The surface our binder covers is a largely greasy patch of valines, leucines, methionines and an isoleucine, with arginine, lysine and glutamate side chains around its edges. It belongs to the target, the PTS EIIA type-2 domain-containing protein from Alloiococcus otitis. The binder is a minibinder of 80 residues. Structures and binding effects alike are computed by a model here, not measured.

Target sequence: MADFKDLYRKDLILTSQANSKEAVLEEVAAILEDKDLVTSDFAAEIVKRESSYPTGLDLSVVNPDSPNVAIPHTEADYCKGQAIVYVKLDQEVTFHNMIKPEEDLAVKYLFMIINNQGGDQTNVLSDLMAFFTQPGNIDRLEELGDEEAVYQFLSGNN

Starting binder: NNPDEEFEVKKLILKLMTVFYIFKYLFGDEDNEKKLSEEDKEKLLRFLEDAKEFLKQFDGELVEKAFDMIDEFEKLVKKQ

Here is the predicted structure of the unmutated complex.
């Protein structure tokens, strides 16, 4: 099983000016389709899945100053590879809390999971939760403005 | 605020969040209903009860959020 840090790619360290969750998911899906990492149905499916099964994570419960994140994902059938897509939002975008879907969450970062192997994604989710809640990690992301530096940090080469 | 007590409560909340998010990911999709074994269900409910017993010795907004999270988690586990 691959180390989750190996799932980051330099060309998938992105920023977005989108102001809605649908807009950013569609934007990222188009990039992924152009790179042949997802099927042509992926954009519709990731938007539909996020609406039905929100992926916002409320990190303020552990660190009140932490921005929140989302971990959008969908079925392996729509994926052609394995990757984690990092997206920094120029402005916070409203998602919903995964464990309390009626609750709005202002999200600053997306970690979209692409996995064509099917099966269990719990190792990736567990590793991401550990990353998000380790003191200093989100602070470091806030400080980094250069895509290469972000990639080196996320992939563990720094 | 006792820093050592706050740290232990935050550790429990991290564990609860991690387990709850994984549970929701595995069992929250109605189209692919998976079932916990009765043994795993009992272990999980025991974990949640132990967490509540630990939290009774504390108070504050963070502790109240933890109790709310445990209550929601229990509801989902019992539906299984």
């Amino acid at each position: 099983m691959a180390d989750f840090k190996d799932l980051y790619r330099k060309d998938l360290i992105l920023t977005s000016q989108a102001n809605s969750k649908e807009a950013v998911l569609e934007e990222v899906a188009a990039i992924l389709e152009d790179k042949d990492l997802v099927t042509s149905d992926f954009a519709a499916e990731i938007v539909k899945r996020e609406s039905s099964y929100p992926t916002g994570l409320d990190l303020s419960v552990v660190n009140p100053d932490s921005p929140n994140v989302a971990i959008p994902h969908t079925e392996a059938d729509y994926c052609k590879g394995q990757a984690i897509v990092y997206v920094k939002l120029d402005q916070e975008v409203t998602f919903h809390n995964m464990i309390k879907p009626e609750e709005d969450l202002a999200v600053k970062y997306l970690f979209m999971i692409i996995n064509n192997q099917g099966g269990d994604q719990t190792n990736v989710l567990s590793d991401l939760m550990a990353f998000f809640t380790q003191p200093g990690n989100i602070d470091r992301l806030e400080e980094l403005g250069d895509e290469e530096a972000v990639y080196q940090f996320l992939s563990g080469n720094n | 605020n006792n820093p050592d007590e706050e740290f232990e409560v935050k550790k429990l909340i991290l564990k609860l969040m991690t387990v709850f998010y994984i549970f929701k990911y595995l069992f929250g999709d109605e189209d692919n209903e998976k079932k916990l074994s009765e043994e795993d269900k009992e272990k999980l409910l025991r974990f949640l009860e132990d967490a509540k017993e630990f939290l009774k010795q504390f108070d504050g907004e963070l502790v109240e959020k933890a109790f709310d999270m445990i209550d929601e988690f229990e509801k989902l586990v019992k539906k299984q």

In the starting model, helix 1 of the binder does most of the work. Met17 and Tyr21 lie against the target's Val61, Leu57, Met98, Ile99 and Met129, while Ile22 and Tyr25 reach Thr122, Leu125 and Ser126. In the loop that follows, Asp29 pairs with the target's Arg49. Helix 3 adds Leu62, against Val61. This design is our first reference.

We begin with K65A, on helix 3, where Lys65 only grazes the target's Ser60. The mutant comes out behind in the prediction. The model settles on no reliable pose, and so slight a contact doesn't explain the loss.

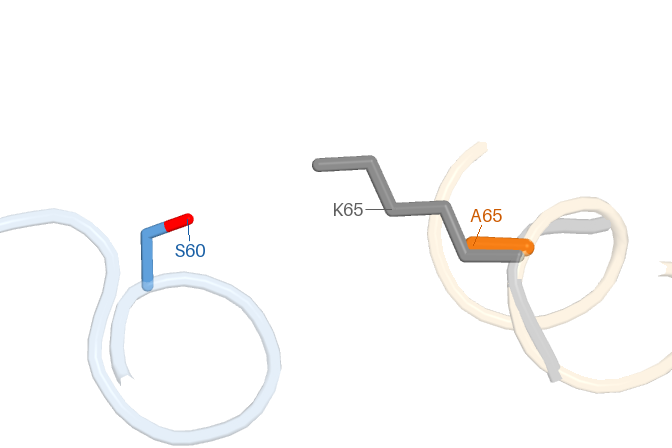
K65A beside the target's Ser60, with the old side chain gray, the new one orange and the target blue, laid onto the earlier design's pose. In every panel, a dashed line is a polar contact in that particular model; the description keeps to bonds found in a majority of the models.

Next is Y25T/G28L, on helix 1. Tyr25 touches His73, Gln121 and Leu125 and hydrogen-bonds to Gln121; Gly28 just reaches Tyr53. Predicted binding is weaker, again without a trustworthy pose. Thr is smaller than Tyr and has no ring, so it probably can't cover the same ground, though the pair isn't separated.

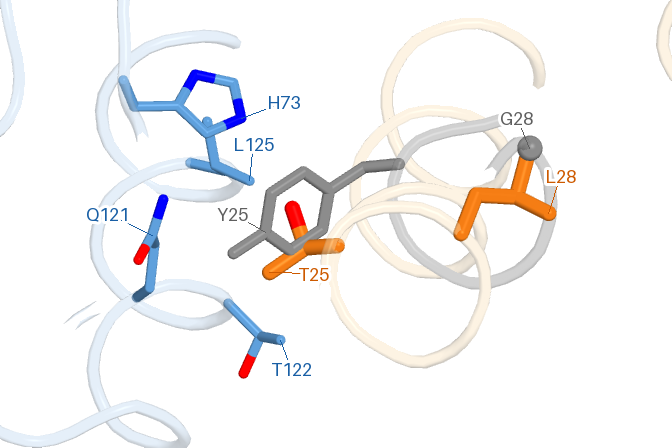
Y25T and G28L, with the target's His73, Gln121, Thr122 and Leu125.

The third mutant, K10M/I13L/M17R/Y21L, changes four helix 1 positions. Lys10 and Ile13 lightly touch Val61 and Val62. Met17 sits on Val61 and Met129. Tyr21 covers Leu57, Met98, Ile99 and Met129, and its side chain hydrogen-bonds to the backbone of Asp58. Together the replacements are predicted to be deleterious, and the interface isn't modelled with confidence. One likely contributor is M17R, which brings a charge to a greasy spot.

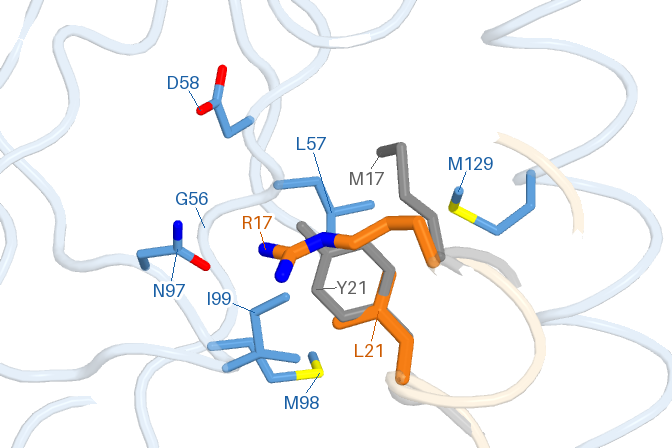
M17R and Y21L near the target's Leu57, Asp58, Met98, Ile99 and Met129, laid onto the earlier design's pose.

Now a single replacement in the loop, D31K. Asp31 barely meets the target's Tyr53. This mutant is predicted to boost binding, and it becomes the reference. The contacts don't explain why: Lys31 lies near Lys48, a like charge, while Tyr21 gains a hydrogen bond to Asn97 and Ile22 loses Thr122.

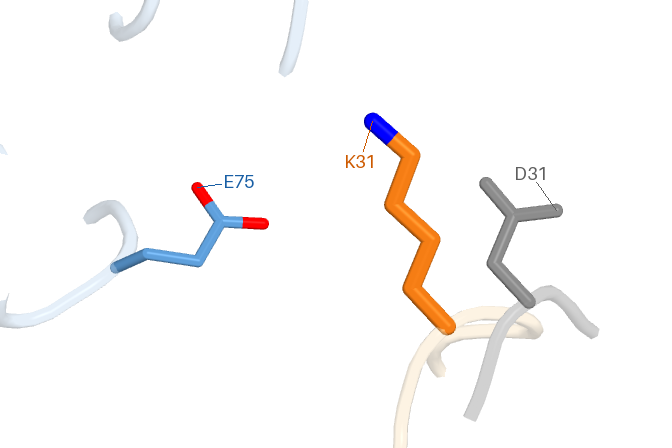
D31K in the loop after helix 1, with the target's Glu75.

On that reference we try F20Y/Y21L/K24F/D29E. Phe20 rests on Ile99, Tyr21 has the contacts just described, Lys24 hydrogen-bonds to the backbone of Met98, and Asp29 forms a salt bridge with Arg49 and a hydrogen bond to Tyr53. Predicted binding is weaker. The pose shifts: Tyr20 and Phe24 find new partners, but Leu21 has no hydrogen bonds and Glu29 no longer pairs with Arg49, sitting by Glu75 instead. Losing those polar links may cost more than the new packing returns.

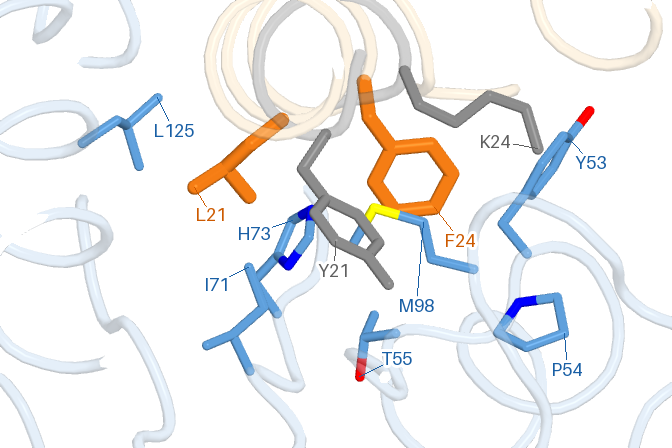
Y21L and K24F among the target's Tyr53, Ile71, His73, Met98 and Leu125.

I22A tests one helix 1 residue, Ile22, which packs against Leu125 and Ser126. The mutant is predicted to diminish binding strongly, and no pose is reliable. Ala is much smaller, so it probably leaves this spot underfilled.

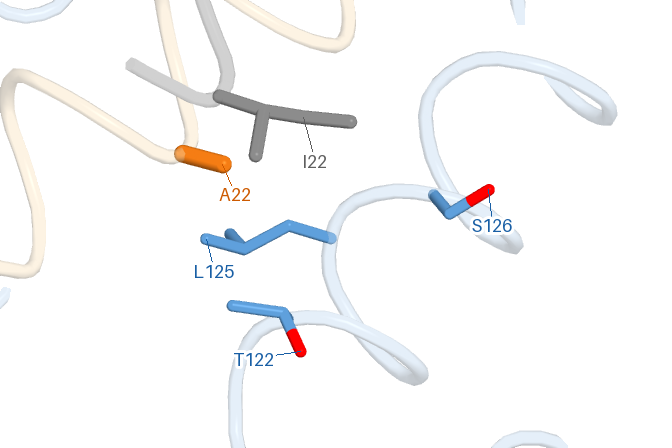
I22A, with the target's Thr122, Leu125 and Ser126.

Then comes K24M/K31R. Lys24 holds the backbone of Met98 through its side chain, and Lys31 lies near Lys48. The pair is predicted to be neutral, so the reference stays. Arg31 now forms salt bridges with Glu45 and Glu75, but Met24 keeps only packing on Met98, and Tyr21 loses its hydrogen bonds to Asp58 and Asn97. Gains and losses may simply offset.

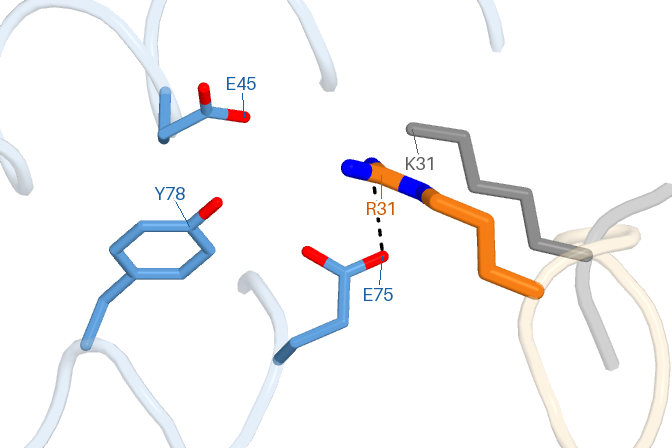
K31R near the target's Glu45, Glu75 and Tyr78.

Another mix follows, L14G/K31Y/L62I/E72D. Leu14 packs on Val61, Val62 and Thr133, Leu62 on Val61, Lys31 sits by Lys48, and Glu72 touches nothing steadily. In the prediction this mutant matches the reference, which is kept. Gly14 hardly touches the target, while Tyr31 lies on Arg49, Tyr53 and Glu75, so one change may hide another. Ile62 moves to Pro64, and Asp72 just reaches Lys100.

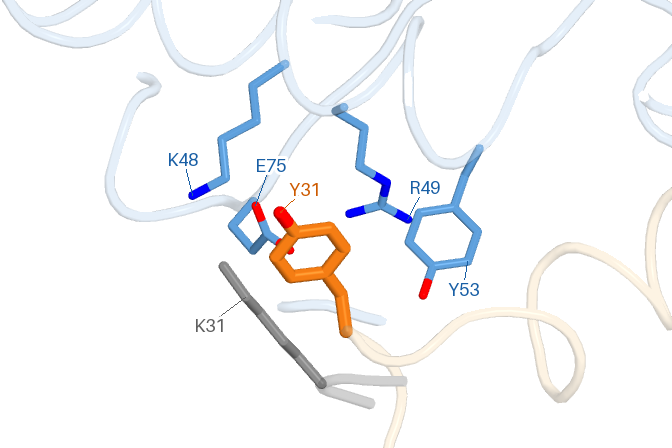
K31Y beside the target's Lys48, Arg49, Tyr53 and Glu75.

E72P changes helix 3 alone, at the Glu72 that has no lasting contact. It comes out behind in the prediction. Pro72 makes no steady contact either, so the interface offers no reason; proline generally disturbs helices, and that may be the cost.

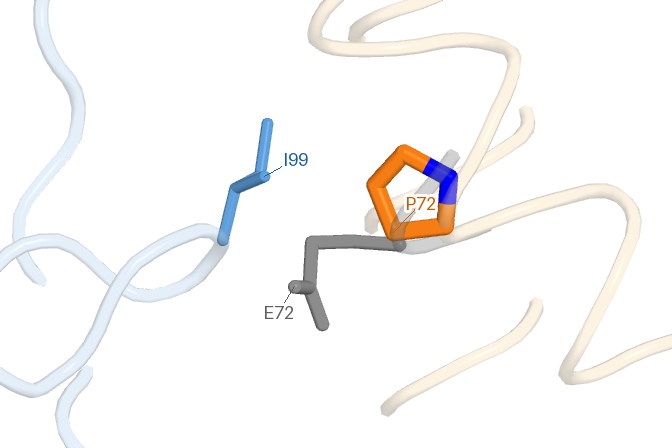
E72P on helix 3, with the target's Ile99.

Two swaps between similar greasy residues come next, L14I/I22L. Leu14 covers Val61, Val62 and Thr133; Ile22 covers Leu125 and Ser126. Predicted binding is stronger, and both replacements are carried forward. Yet Ile14 no longer packs on Val61, nor Leu22 on Ser126, so the contact list doesn't account for the gain.

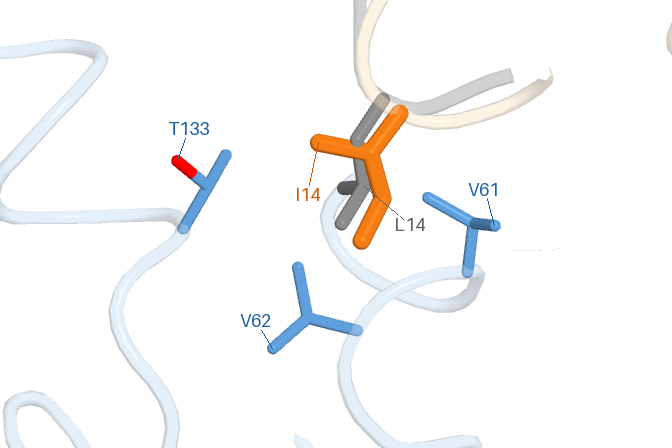
L14I, with the target's Val61, Val62 and Thr133.

Position 72 returns with E72R; here Glu72 only brushes Ile99. The mutant comes out ahead in the prediction and is the new reference. Arg72 forms a salt bridge with Glu102 and packs along Lys100, despite their like charges, while the binder's Asp68 pairs with Lys100. Swapping a negative charge for a positive one beside Glu102 is the likely benefit.

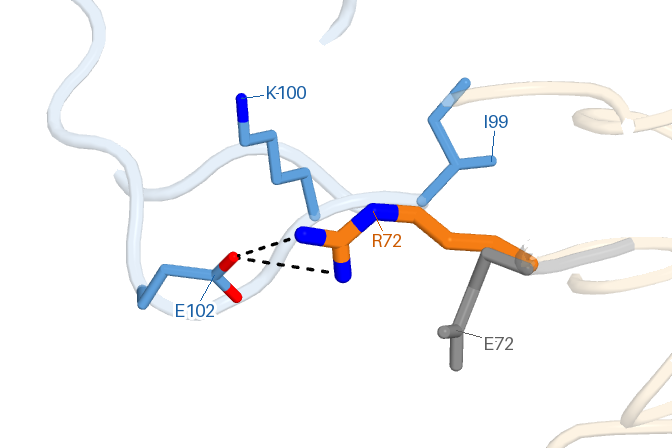
E72R near the target's Ile99, Lys100 and Glu102.

D29E/K65M joins loop and helix 3. Asp29 has its salt bridge with Arg49 and hydrogen bond to Tyr53, while Lys65 only grazes Ser60. The mutant is predicted to diminish binding. Glu29 keeps Arg49 and hydrogen-bonds to His73 instead of Tyr53, and Met65 barely meets Val61. Elsewhere Thr18, Tyr21 and Lys24 each lose a contact, and those scattered losses may matter more than the two sites themselves.

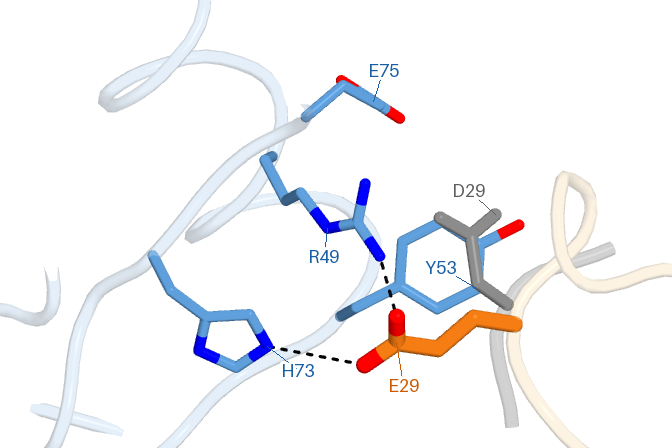
D29E with the target's Arg49, Tyr53, His73 and Glu75.

K10E/Y21K/Y25F/E30N is a broader change. Lys10 packs on Val62 and hydrogen-bonds to its backbone, Tyr21 keeps its wide set of contacts, Tyr25 packs on His73 and Leu125, and Glu30 hydrogen-bonds to Tyr53 through its own backbone. Predicted binding is far weaker, with no dependable pose. Y21K probably hurts, since it places a charge among Leu57, Met98, Ile99 and Met129, but the four aren't separated.

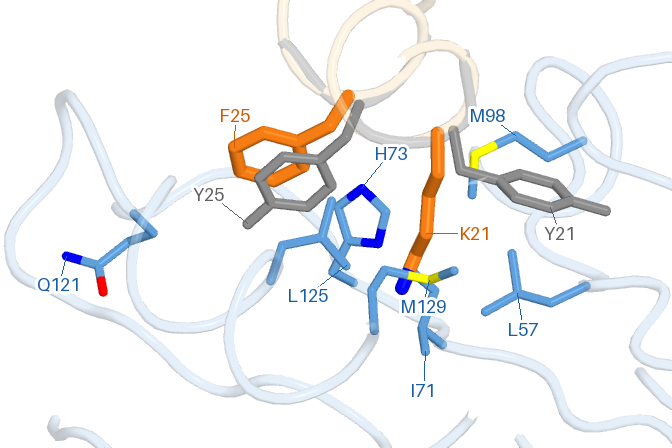
Y21K and Y25F with the target's Leu57, His73, Met98, Leu125 and Met129, laid onto the earlier design's pose.

The next four are I13V/Y21V/E61K/M69I. Ile13 packs on Val61, Tyr21 is as before, Glu61 has no steady contact, and Met69 packs on Ile99. This mutant is predicted to be beneficial, and all four replacements enter the reference. Val13 moves to Val62, Val21 keeps Met98 and Met129 but drops the hydrogen bonds, and Ile69 stays on Ile99. Lys10 gains a hydrogen bond to Asn63, and Met17 reaches Ile99. These gains may repay what Tyr21 gave up, though no single replacement can be credited.

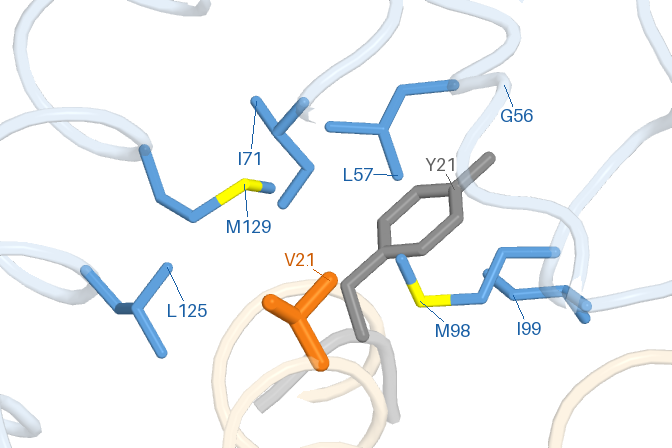
Y21V near the target's Leu57, Met98, Ile99 and Met129.

With F20E/L22F/E30Y/K65T, Phe20 starts on Ile99, Leu22 on Thr122 and Leu125, and Lys65 on Val61, while Glu30 holds Tyr53 through its backbone. The combination is predicted to be strongly deleterious. Phe22 and Tyr30 add contacts, even a hydrogen bond to Glu45, but Met17 and Ile69 lose Ile99 and Leu62 loses Val61. A negative charge at Glu20, against greasy Ile99, is a plausible culprit.

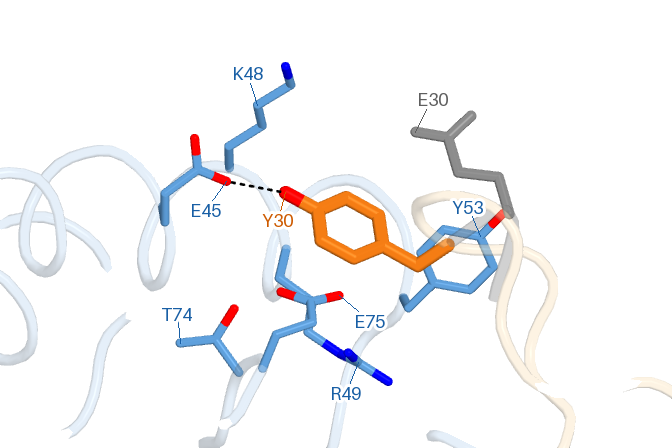
E30Y among the target's Glu45, Arg49, Tyr53 and Glu75.

K10E/L26M/K31H/L62K touches both helices and the loop. Lys10 bonds to Val62 and Asn63, Leu26 packs on Thr122, Lys31 now forms a salt bridge with Glu45, and Leu62 packs on Val61. Predicted binding falls far behind the reference. The binder adopts a different pose, in which Glu10 pairs with Arg49, Lys62 sits on Gly119, and Met26 and His31 touch nothing steadily. The original site seems not to suit this set, but the culprit can't be singled out.

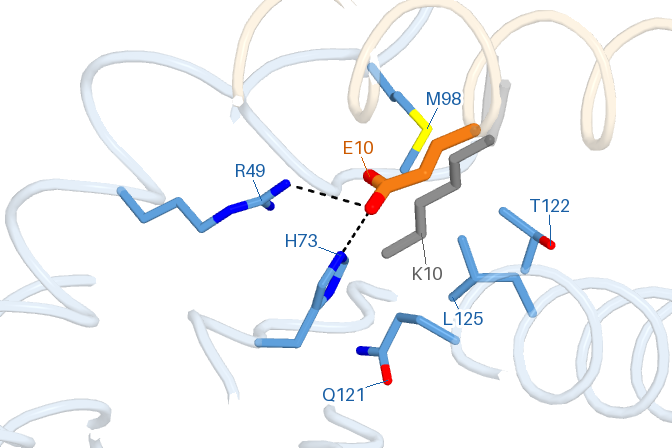
K10E near the target's Arg49, His73 and Leu125, with the old binder laid onto the new pose.

K52R lies on helix 2, where Lys52 has no steady contact with the target. The mutant is predicted to be neutral, and the reference is unchanged. Arg52 doesn't reach the target either and keeps the positive charge, which fits the result.

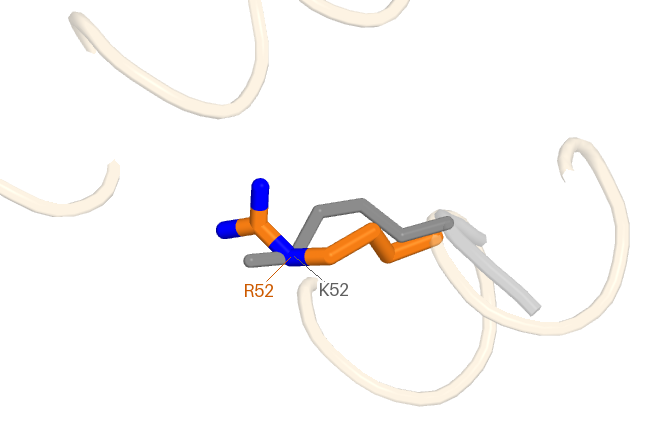
K52R on helix 2, with no target residue close enough to be drawn.

R72K replaces one positive side chain with another. Arg72 packs on Ile99 and Lys100 and forms the salt bridge with Glu102. The mutant is predicted to diminish binding by a large margin. Lys72 keeps the packing but not the salt bridge, the likeliest reason, though so large a drop is more than one lost contact readily explains.

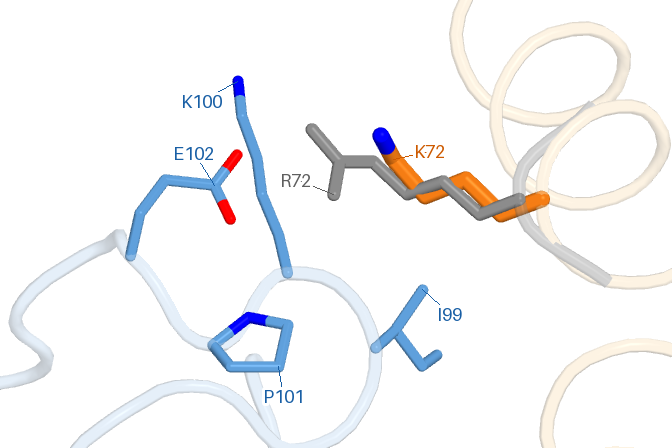
R72K with the target's Ile99, Lys100 and Glu102.

Finally, K10H/I14A/V21Q/D68V. Lys10 holds Val62 and Asn63, Ile14 packs on Val62 and Thr133, Val21 on Met98 and Met129, and Asp68 hardly touches Lys100. Predicted binding is far weaker, and the pose can't be trusted. A smaller residue at 14 and a polar one at 21 both suit greasy surroundings poorly, but their shares are unknown.

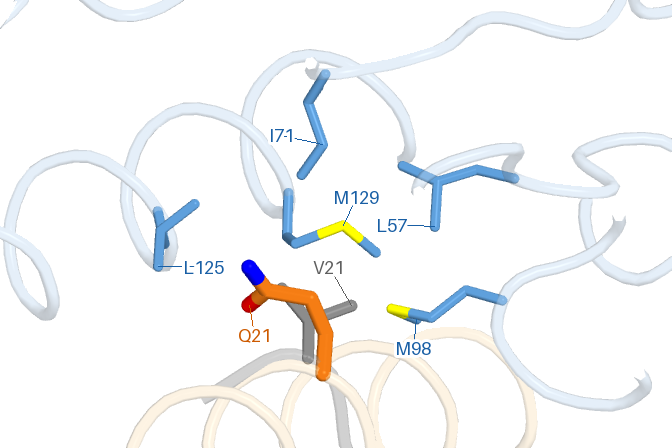
V21Q beside the target's Leu57, Met98, Leu125 and Met129.

The best design overall is therefore the reference set by I13V/Y21V/E61K/M69I, which also carries D31K, L14I/I22L and E72R. Its predicted binding is far stronger than the starting design's.

Final binder: NNPDEEFEVKKLVIKLMTVFVLFKYLFGDEKNEKKLSEEDKEKLLRFLEDAKEFLKQFDGKLVEKAFDIIDRFEKLVKKQ

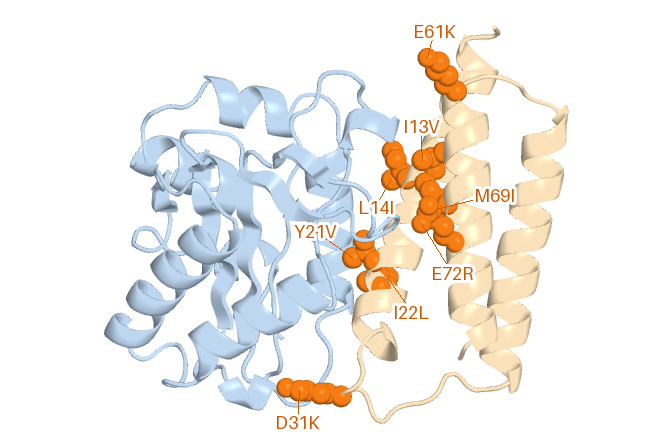
The whole final complex, with the target pale blue, the binder pale orange and the side chains that differ from the start as orange spheres.

So, what does this target want from a binder? The predictions favor a greasy face on helix 1. Val13, Ile14, Met17, Phe20, Val21 and Leu22 cover Val61, Val62, Met98, Ile99, Leu125 and Thr122. Position 22 needs bulk: Ala alone costs a great deal. At 21, Val works in its winning set, while Leu, Lys and Gln appear only in losing ones. Charges at 17, 20 or 21 also appear only in losing sets, so they are best avoided, with the caveat that none was tried alone.

Around that face, charge should match charge. Arg72 is the clearest case: it beats Glu, and Lys falls far short, in step with the salt bridge to Glu102. Pro is best avoided there. Lys31 improves on Asp and ends up paired with Glu45; Arg and Tyr hold level in mixed sets. Asp29 is worth keeping for Arg49, since both sets with Glu there lose. Lys10, bonded to Val62 and Asn63, is also worth keeping, as every set that replaces it loses.

On helix 3, the predictions favor Leu62 and Lys65 against Val61 and Ile69 against Ile99. Ala at 65 loses even by itself, while Lys at 62 appears only in a losing set. Away from the interface, as at position 52, a like-for-like swap changes little.